# Mutating a nanobody against MuMc02 baseplate assembly protein V

The starting design is a nanobody that sits on its target mainly through CDR3, with CDR2 and a few framework residues alongside. The target is baseplate assembly protein V of the Megasphaera prophage MuMc02, possibly just one domain of it. All structures and binding effects here are computed, and none has been measured.

Target sequence: MATDIYKVLARCIRVGRVSSVDTANASARVTFPDHDDIVSAPLKVLMRGCKSAKDFWMPAVDDQVLCLFIADSGGKGSGAGYVLGTIYSTVDTPPGGGSRVLNVPDDLVINCGSLKVNAGGGDVTVNGISLVSHVHGGVSSGGSNTGKPQ

Starting nanobody: QVQLVESGGSLVQPGGSLRLSCAASGRTVSDLDMGWFRQAPGKEREFVAAIFRGDGDANYADSAKGRFTLSRDNTKNTVYLQMNSLKPDDTAVYYCAAEIEGMGYFSPDLDLYWGQGTQVTVSS

Structure prediction before any mutation:
């Protein structure tokens, strides 16, 4: 064989660490632990939706990421590398427990036709205030309801 | 196939400047990922700078940032490393390298094409 296939696979599938992020172009540059100063070209970040059903999330600097690199036959293209996702580690540990957790340090924006939350006997709370059971002070009991929220 | 010929290495005083050239043949530099490594006596070869095809921005090792500039001249099929504010620690043989498959990163783990090297010496 002119090329060792295991060597080729090891070059194409690598774990790296994000060195910089470009949110405008949904790309990231990555370094590899075995070559401290070597930085990748801009790699495209894999998204779960890109057209009308957009799902946008970017890795942060220092995130551990899985990368896929595709050699450009004939050398005519640029940047055929992709970030497939982030990986927890002994340093960046998972939140633990059995819950599905979404921690967003910045704003979370949800654009949808409707949002339905079926909390199954539970609640939705904002800063400790219950959506289901909050109260309003400064009123007396009566037979009427308060007005709708505006 | 690509062949790389470095030139421009010389003796300079600390604080001085030097421009290294890497002339490519066999392929156009616009279709290559190219960069520079260096090796000081008794030390391992270390990354200095790289520029990727289709990418206008170069990437630098921490020791080179702010002092070195990597650029491409497509009309001369040549890559330049402009080195300013040189220090004795910059003394090394400088090697040009090229990657032809467009892997999207620049590493000695790839099958790089290498030049023969050019000596840079920084001393008073």
């Amino acid at each position: 064989m002119a090329t060792d296939i295991y060597k080729v696979l090891a070059r194409c599938i690598r774990v790296g660490r994000v060195s910089s992020v470009d949110t405008a172009n949904a790309s990231a540059r990555v370094t590899f632990p075995d070559h401290d100063d070597i930085v990748s070209a801009p790699l495209k970040v894999l998204m779960r939706g890109c057209k009308s059903a957009k799902d946008f999330w970017m890795p942060a600097v220092d995130d551990q990421v899985l990368c896929l690199f595709i050699a450009d036959s004939g050398g005519k293209g640029s940047g055929a590398g992709y970030v497939l996702g982030t990986i927890y580690s002994t340093v960046d540990t998972p939140p633990g427990g059995g819950s599905r957790v979404l921690n967003v340090p910045d704003d979370l924006v949800i654009n949808c036709g409707s949002l339905k939350v079926n909390a199954g006997g539970g609640d939705v709370t904002v800063n400790g205030i219950s959506l289901v059971s909050h109260v309003h002070g400064g009123v007396s009991s009566g037979g009427s309801n308060t007005g709708k929220p505006q | 196939q690509v062949q790389l010929v470095e030139s421009g290495g010389s003796l300079v005083q600390p604080g001085g400047s030097l421009r290294l050239s890497c002339a490519a043949s066999g392929r156009t530099v616009s279709d290559l990922d190219m960069g520079w490594f260096r090796q000081a006596p008794g030390k391992e070869r270390e990354f200095v700078a790289a520029i990727f095809r289709g990418d206008g921005d170069a990437n630098y090792a921490d020791s080179a940032k702010g002092r070195f500039t990597l650029s491409r001249d497509n009309t001369k099929n040549t890559v330049y490393l402009q080195m300013n504010s040189l220090k004795p620690d910059d003394t090394a043989v400088y090697y040009c390298a090229a990657e032809i498959e467009g892997m999207g990163y620049f590493s000695p783990d790839l099958d790089l094409y290498w030049g023969q090297g050019t000596q840079v010496t920084v001393s008073s």

Numbering is sequential along each chain and follows no antibody scheme. CDR3 lies against the target's helical R11 and C12, strand residues R14 and F69, and the loop around H35, and it pairs its backbone with target A41 and D72. CDR2 covers target V39 to A41 and reaches R29 and G77. Each variant mutates the best design so far and is compared with it.

## CDR2 and the core of CDR3

The first variant is G54M/Y105S. Binder G54 has no stable contact, while Y105 packs against target R14, F32, S40 and F69 and hydrogen-bonds to R14 and the R11 backbone. Predicted binding is greatly reduced, and no reliable complex emerges. Serine probably cannot fill the space the ring occupies, although the methionine may contribute too.

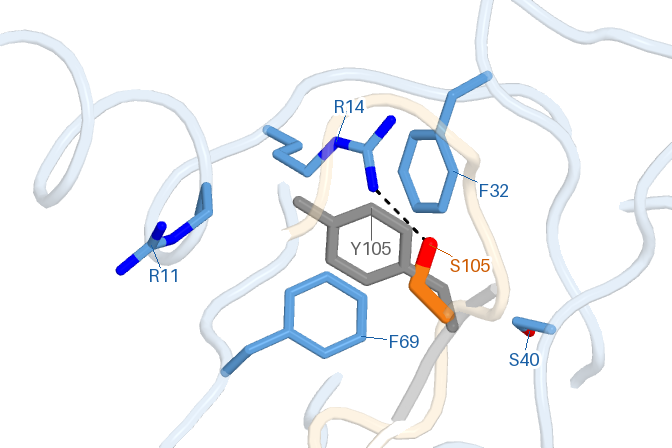
Y105S among target R11, R14, F32, S40 and F69, with the old side chain gray, the new one orange and target residues blue. Dashes in these pictures mark polar contacts in a single prediction; the text goes by what most predictions agree on, which may be fewer bonds.

Next comes F52Y/E101Y/P108G. Binder F52 rests on target V39, S40 and A41, E101 pairs its backbone with D72, and P108 leans on H35. The combination is predicted to weaken binding severely, leaving the placement uncertain. Added bulk or a floppier CDR3 could be responsible, but the effects cannot be separated.

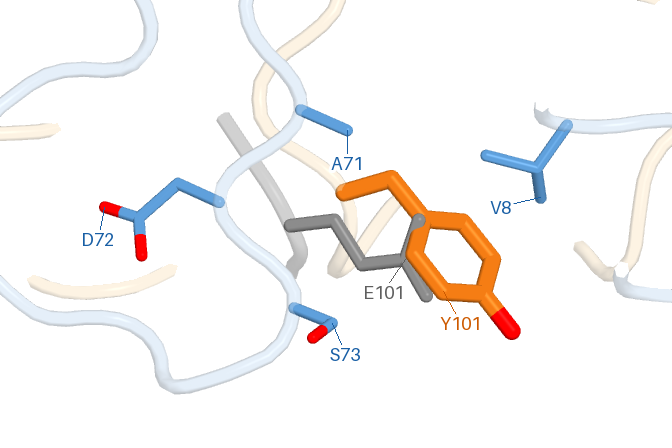
E101Y beside target V8, A71, D72 and S73.

F52N/D109Y changes the same phenylalanine along with binder D109, which forms a salt bridge with target R14 and hydrogen bonds with R11 and H35, but lies near the like-charged D34. Predicted binding drops sharply, again without a trustworthy pose. Lost aromatic packing and a large ring in a polar site are both plausible causes. The starting design remains the best so far.

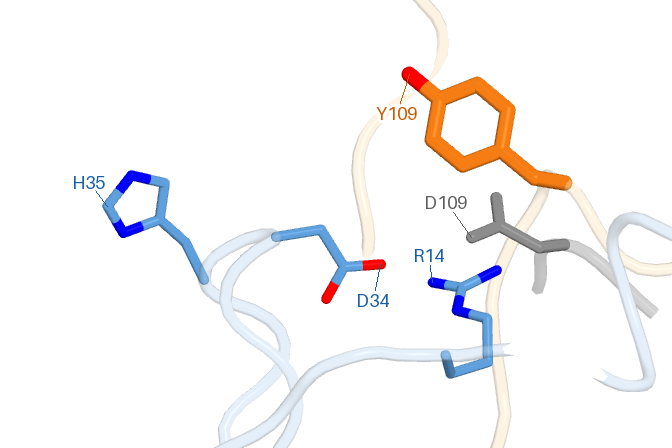
D109Y near target R14, D34 and H35.

## Facing the target's glycine-rich loop

G54N adds a small polar side chain at a CDR2 position with no lasting contact. It is predicted to strengthen binding and is carried forward. The asparagine makes no consistent contact either, so the contacts do not explain the gain.

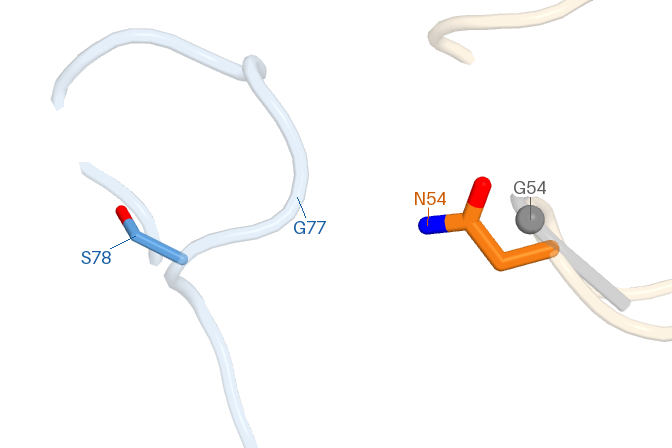
G54N near target G77 and S78.

E99D/G102N/F106I follows, all in CDR3. Binder E99 has no regular partner, G102 only brushes target I70, G79 and A80, and F106 grazes I38. Predicted binding is improved, and all three mutations are kept. N102 now packs against target D72 and hydrogen-bonds to its backbone, while D99 and I106 engage no more than their predecessors. Binder R53 also gains a salt bridge to D72, and R27 a hydrogen bond to the S73 backbone. A better hold on this loop is a likely reason, though no single mutation can take the credit.

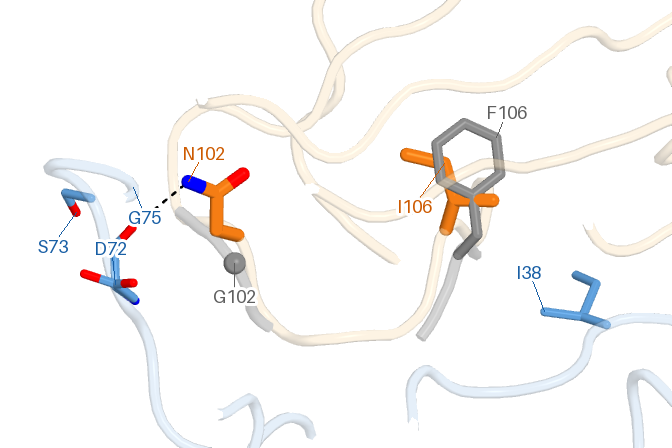
G102N and F106I with target I38, D72, S73 and G75.

N54G restores the original glycine, in a design where binder N54 now hydrogen-bonds to the backbone of target G77. Predicted binding is essentially unchanged. The bond disappears, which suggests it adds little in this setting. N54 stays, since the reversal offers no advantage.

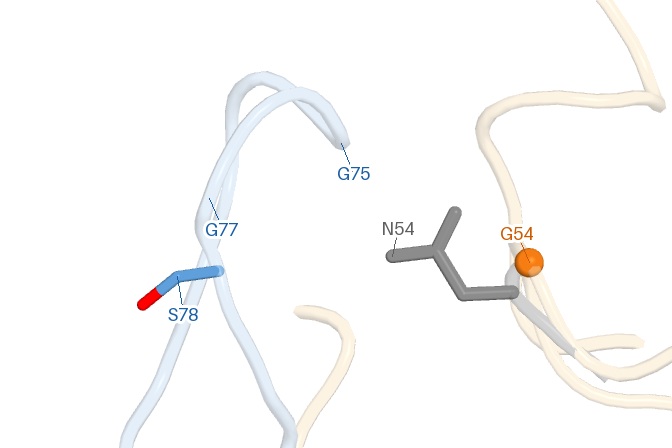
N54G beside target G75, G77 and S78.

## Around target R11 and the acidic loop

In Y105F/I106A/D111G, the binder tyrosine being replaced packs on target R14, F32, S40 and F69 and bonds to the R11 backbone. I106 skims I38, and D111 forms salt bridges with K7 and R11. This variant is predicted to weaken binding drastically and cannot be placed with confidence. Removing a hydroxyl and a negative charge together may loosen the hold on the target's basic helix.

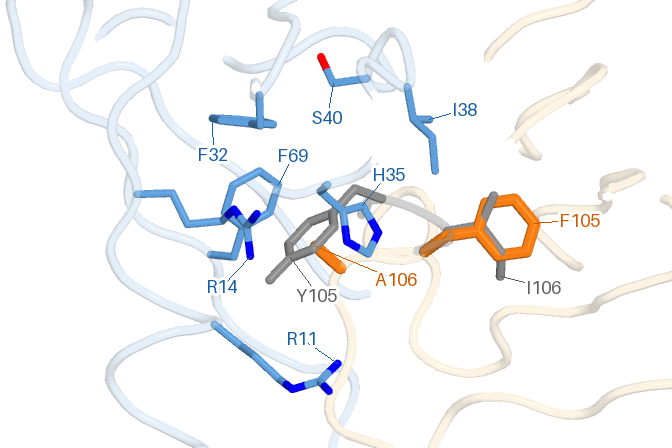
Y105F and I106A with target R11, R14, F32, H35, I38, S40 and F69.

D55Y/D111P replaces a pair of binder aspartates. D55 pairs with target R29 and touches P42, and D111 pairs with K7 and R11. Predicted binding is reduced. Y55 packs on target A41 and P42, and P111 on R11, but the salt bridges are gone, as is binder D109's backbone bond to R11. Packing seems a poor substitute for charge pairing at one or both sites.

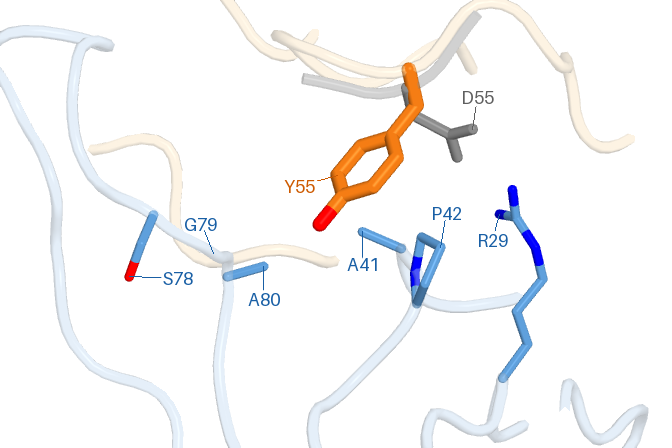
D55Y with target R29, A41, P42, S78, G79 and A80.

R27N/D109N/L110V involves CDR1 as well. Binder R27 bonds to the target S73 backbone, D109 bonds to R11 through its backbone while sitting near D34, and L110 packs on R11. The set is predicted to weaken binding. N109 finds the target D34 backbone, V110 still touches R11, and binder D99 and Y105 gain contacts with R11. However, N27 no longer reaches the target, and packing on target D37 and D72 is lost. The shorter side chain at 27 may cost more than removing the repulsion at 109 returns.

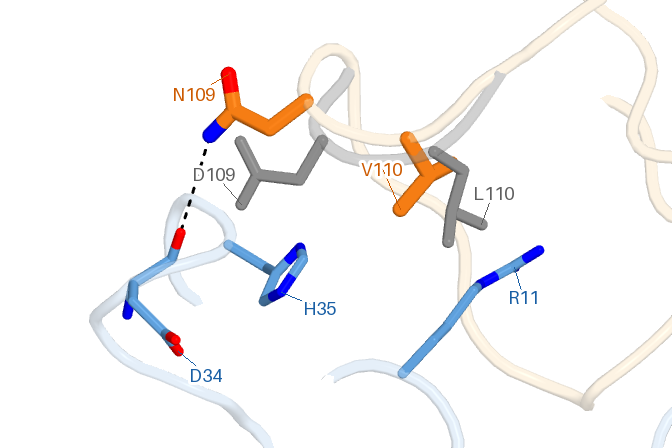
D109N and L110V near target R11, D34 and H35.

I100R/D109K puts positive charges at binder I100, which has only a glancing contact with target S73, and at the aspartate that bonds to R11 and lies near D34. Predicted binding improves, making this the best design so far. K109 forms a salt bridge with target D36, while R100 stays at the margin. CDR1 also engages further, with R27 on target G74 and D31 on G75, although packing on D37 and D72 falls away. Lysine plausibly suits this acidic loop better than aspartate does, but its effect is not separated from that of R100.

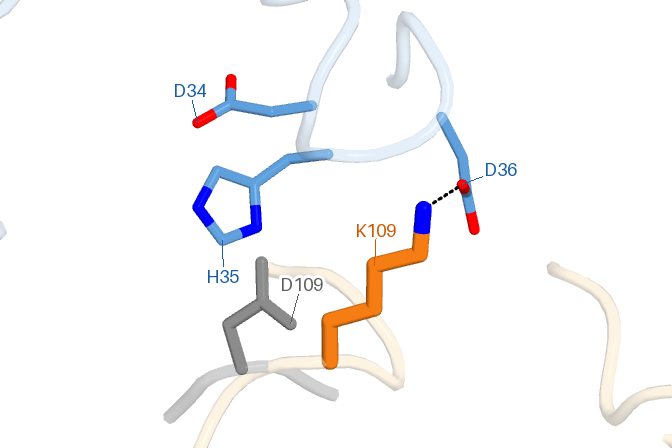
D109K beside target D34, H35 and D36.

E101D shortens a binder residue that packs on target V8 and pairs its backbone with D72. Predicted binding holds about level, so E101 is retained. D101 keeps the backbone bond and trades the V8 contact for a salt bridge with R11, apparently an even exchange.

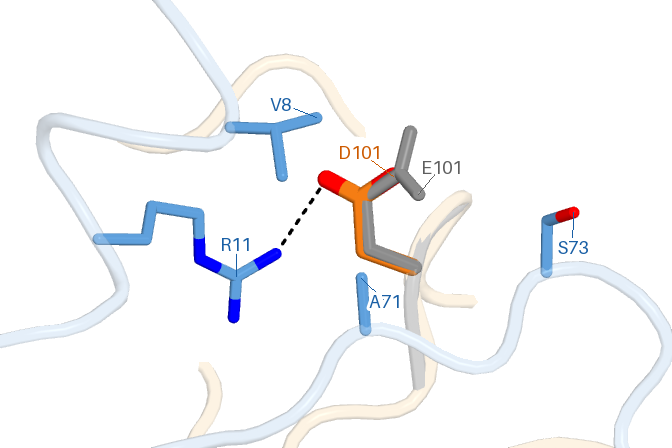
E101D with target V8, R11, A71 and S73.

D99G removes a binder side chain that by now forms a salt bridge with target R11. The mutation is predicted to weaken binding. Glycine makes no lasting contact, and binder R27 also lets go of target S73 and G74. The aspartate probably supplies a useful charge pair and may help hold the binder's loops in position.

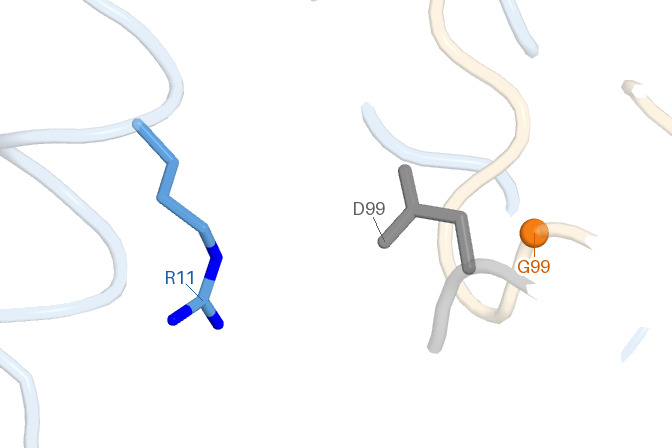
D99G next to target R11.

## The D72 loop and the centre of the interface

D31L/N102I swaps polar residues for hydrophobic ones. Binder D31 packs on target G75 and K76 and forms a salt bridge with K76, while N102 bonds to the backbone of D72 and S73. Predicted binding falls. Both replacements make only slight contact, and binder R27 and R53 lose their contacts with target G74 and G75, respectively. This loop's exposed backbone and lysine likely need polar partners.

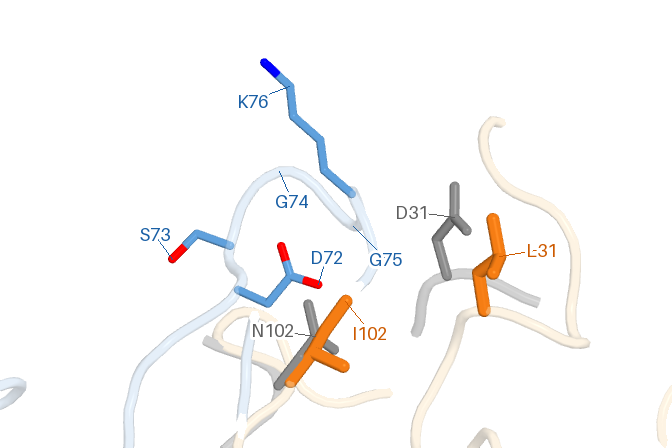
N102I and D31L along target D72, S73, G74, G75 and K76.

E101D/N102G combines the shorter acid, in place of the glutamate on target V8 and D72, with removal of the asparagine that bonds to D72 and S73. Predicted binding is reduced. D101 again reaches target R11, but G102 hardly meets the surface, and binder R27 shifts from S73 and G74 to a salt bridge with D72. Because E101D alone is about neutral, losing N102 is the probable cause.

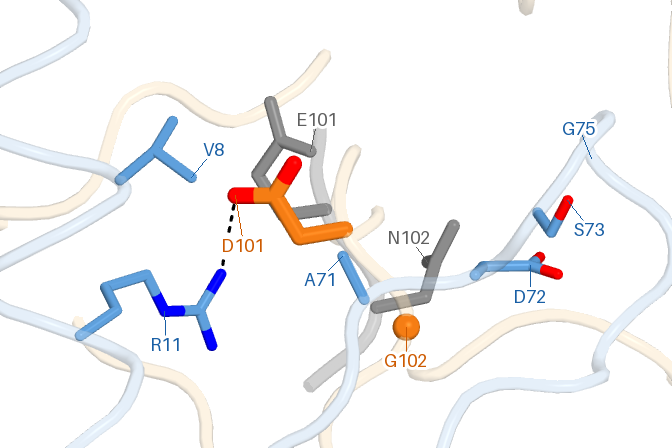
E101D and N102G with target V8, R11, A71, D72, S73 and G75.

D55G/D57Q/G104L alters binder D55, which contacts target R29 and P42, D57, which just grazes R29, and G104, whose backbone pairs with A41. The predicted loss of binding is large, and no dependable pose is found. Leucine may not fit where the backbones approach so closely, and removing the acids near R29 could add to the damage.

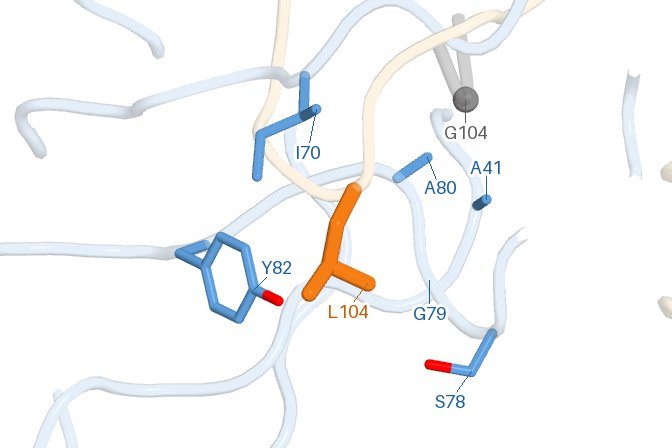
G104L, laid onto the earlier design's pose, among target A41, I70, S78, G79, A80 and Y82.

Y105F on its own removes just the hydroxyl from a binder residue that packs on target R11, R14, F32, H35 and F69 and bonds to R11 through both side chain and backbone. It is predicted to weaken binding. F105 keeps the packing and its own backbone bond, but the hydrogen bond to the R11 backbone is gone. That points to a role for the hydroxyl beyond the fit of the ring.

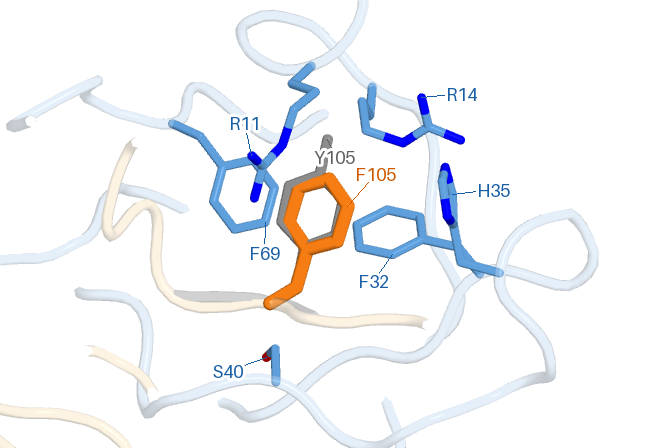
Y105F among target R11, R14, F32, H35, S40 and F69.

## What this target favors

The best design overall carries G54N/E99D/I100R/G102N/F106I/D109K. It has a confidently modelled interface, and its predicted binding is far stronger than that of the starting design.

Final nanobody: QVQLVESGGSLVQPGGSLRLSCAASGRTVSDLDMGWFRQAPGKEREFVAAIFRNDGDANYADSAKGRFTLSRDNTKNTVYLQMNSLKPDDTAVYYCAADRENMGYISPKLDLYWGQGTQVTVSS

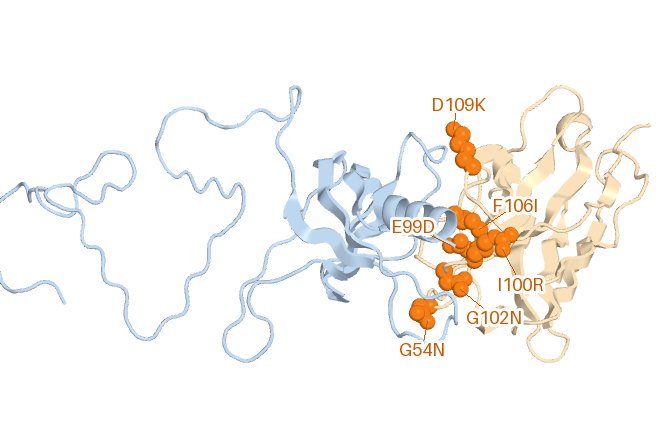
The whole final complex, with the target pale blue, the binder pale orange and side chains that differ from the start as orange spheres.

At the centre, the predictions favor tyrosine at binder position 105, with its ring against target R14, F32 and F69 and its hydroxyl on the R11 backbone. Around it, the best design keeps M103 against the target helix, F52 on target S40 and A41, and G104 paired with the A41 backbone. M103 is never varied, and F52 and G104 change only alongside other mutations, so their requirements are less certain.

Further out, the predictions favor complementary charges and hydrogen bonds. Binder D99 meets target R11, D55 meets R29, D31 meets K76, R53 meets D72 and K109 meets D36, with D99 the only one of these tested alone. The target's D72 to G74 backbone suits polar donors such as binder N102 and R27. Position 101 accepts either acid, and position 54 accepts asparagine or glycine once the CDR3 mutations are in place.

The changes to avoid, on these predictions, are removing the ring or hydroxyl at binder 105, trading salt bridges for hydrophobic packing, putting glycine or a nonpolar side chain at 102 and, more tentatively, adding bulk at 104.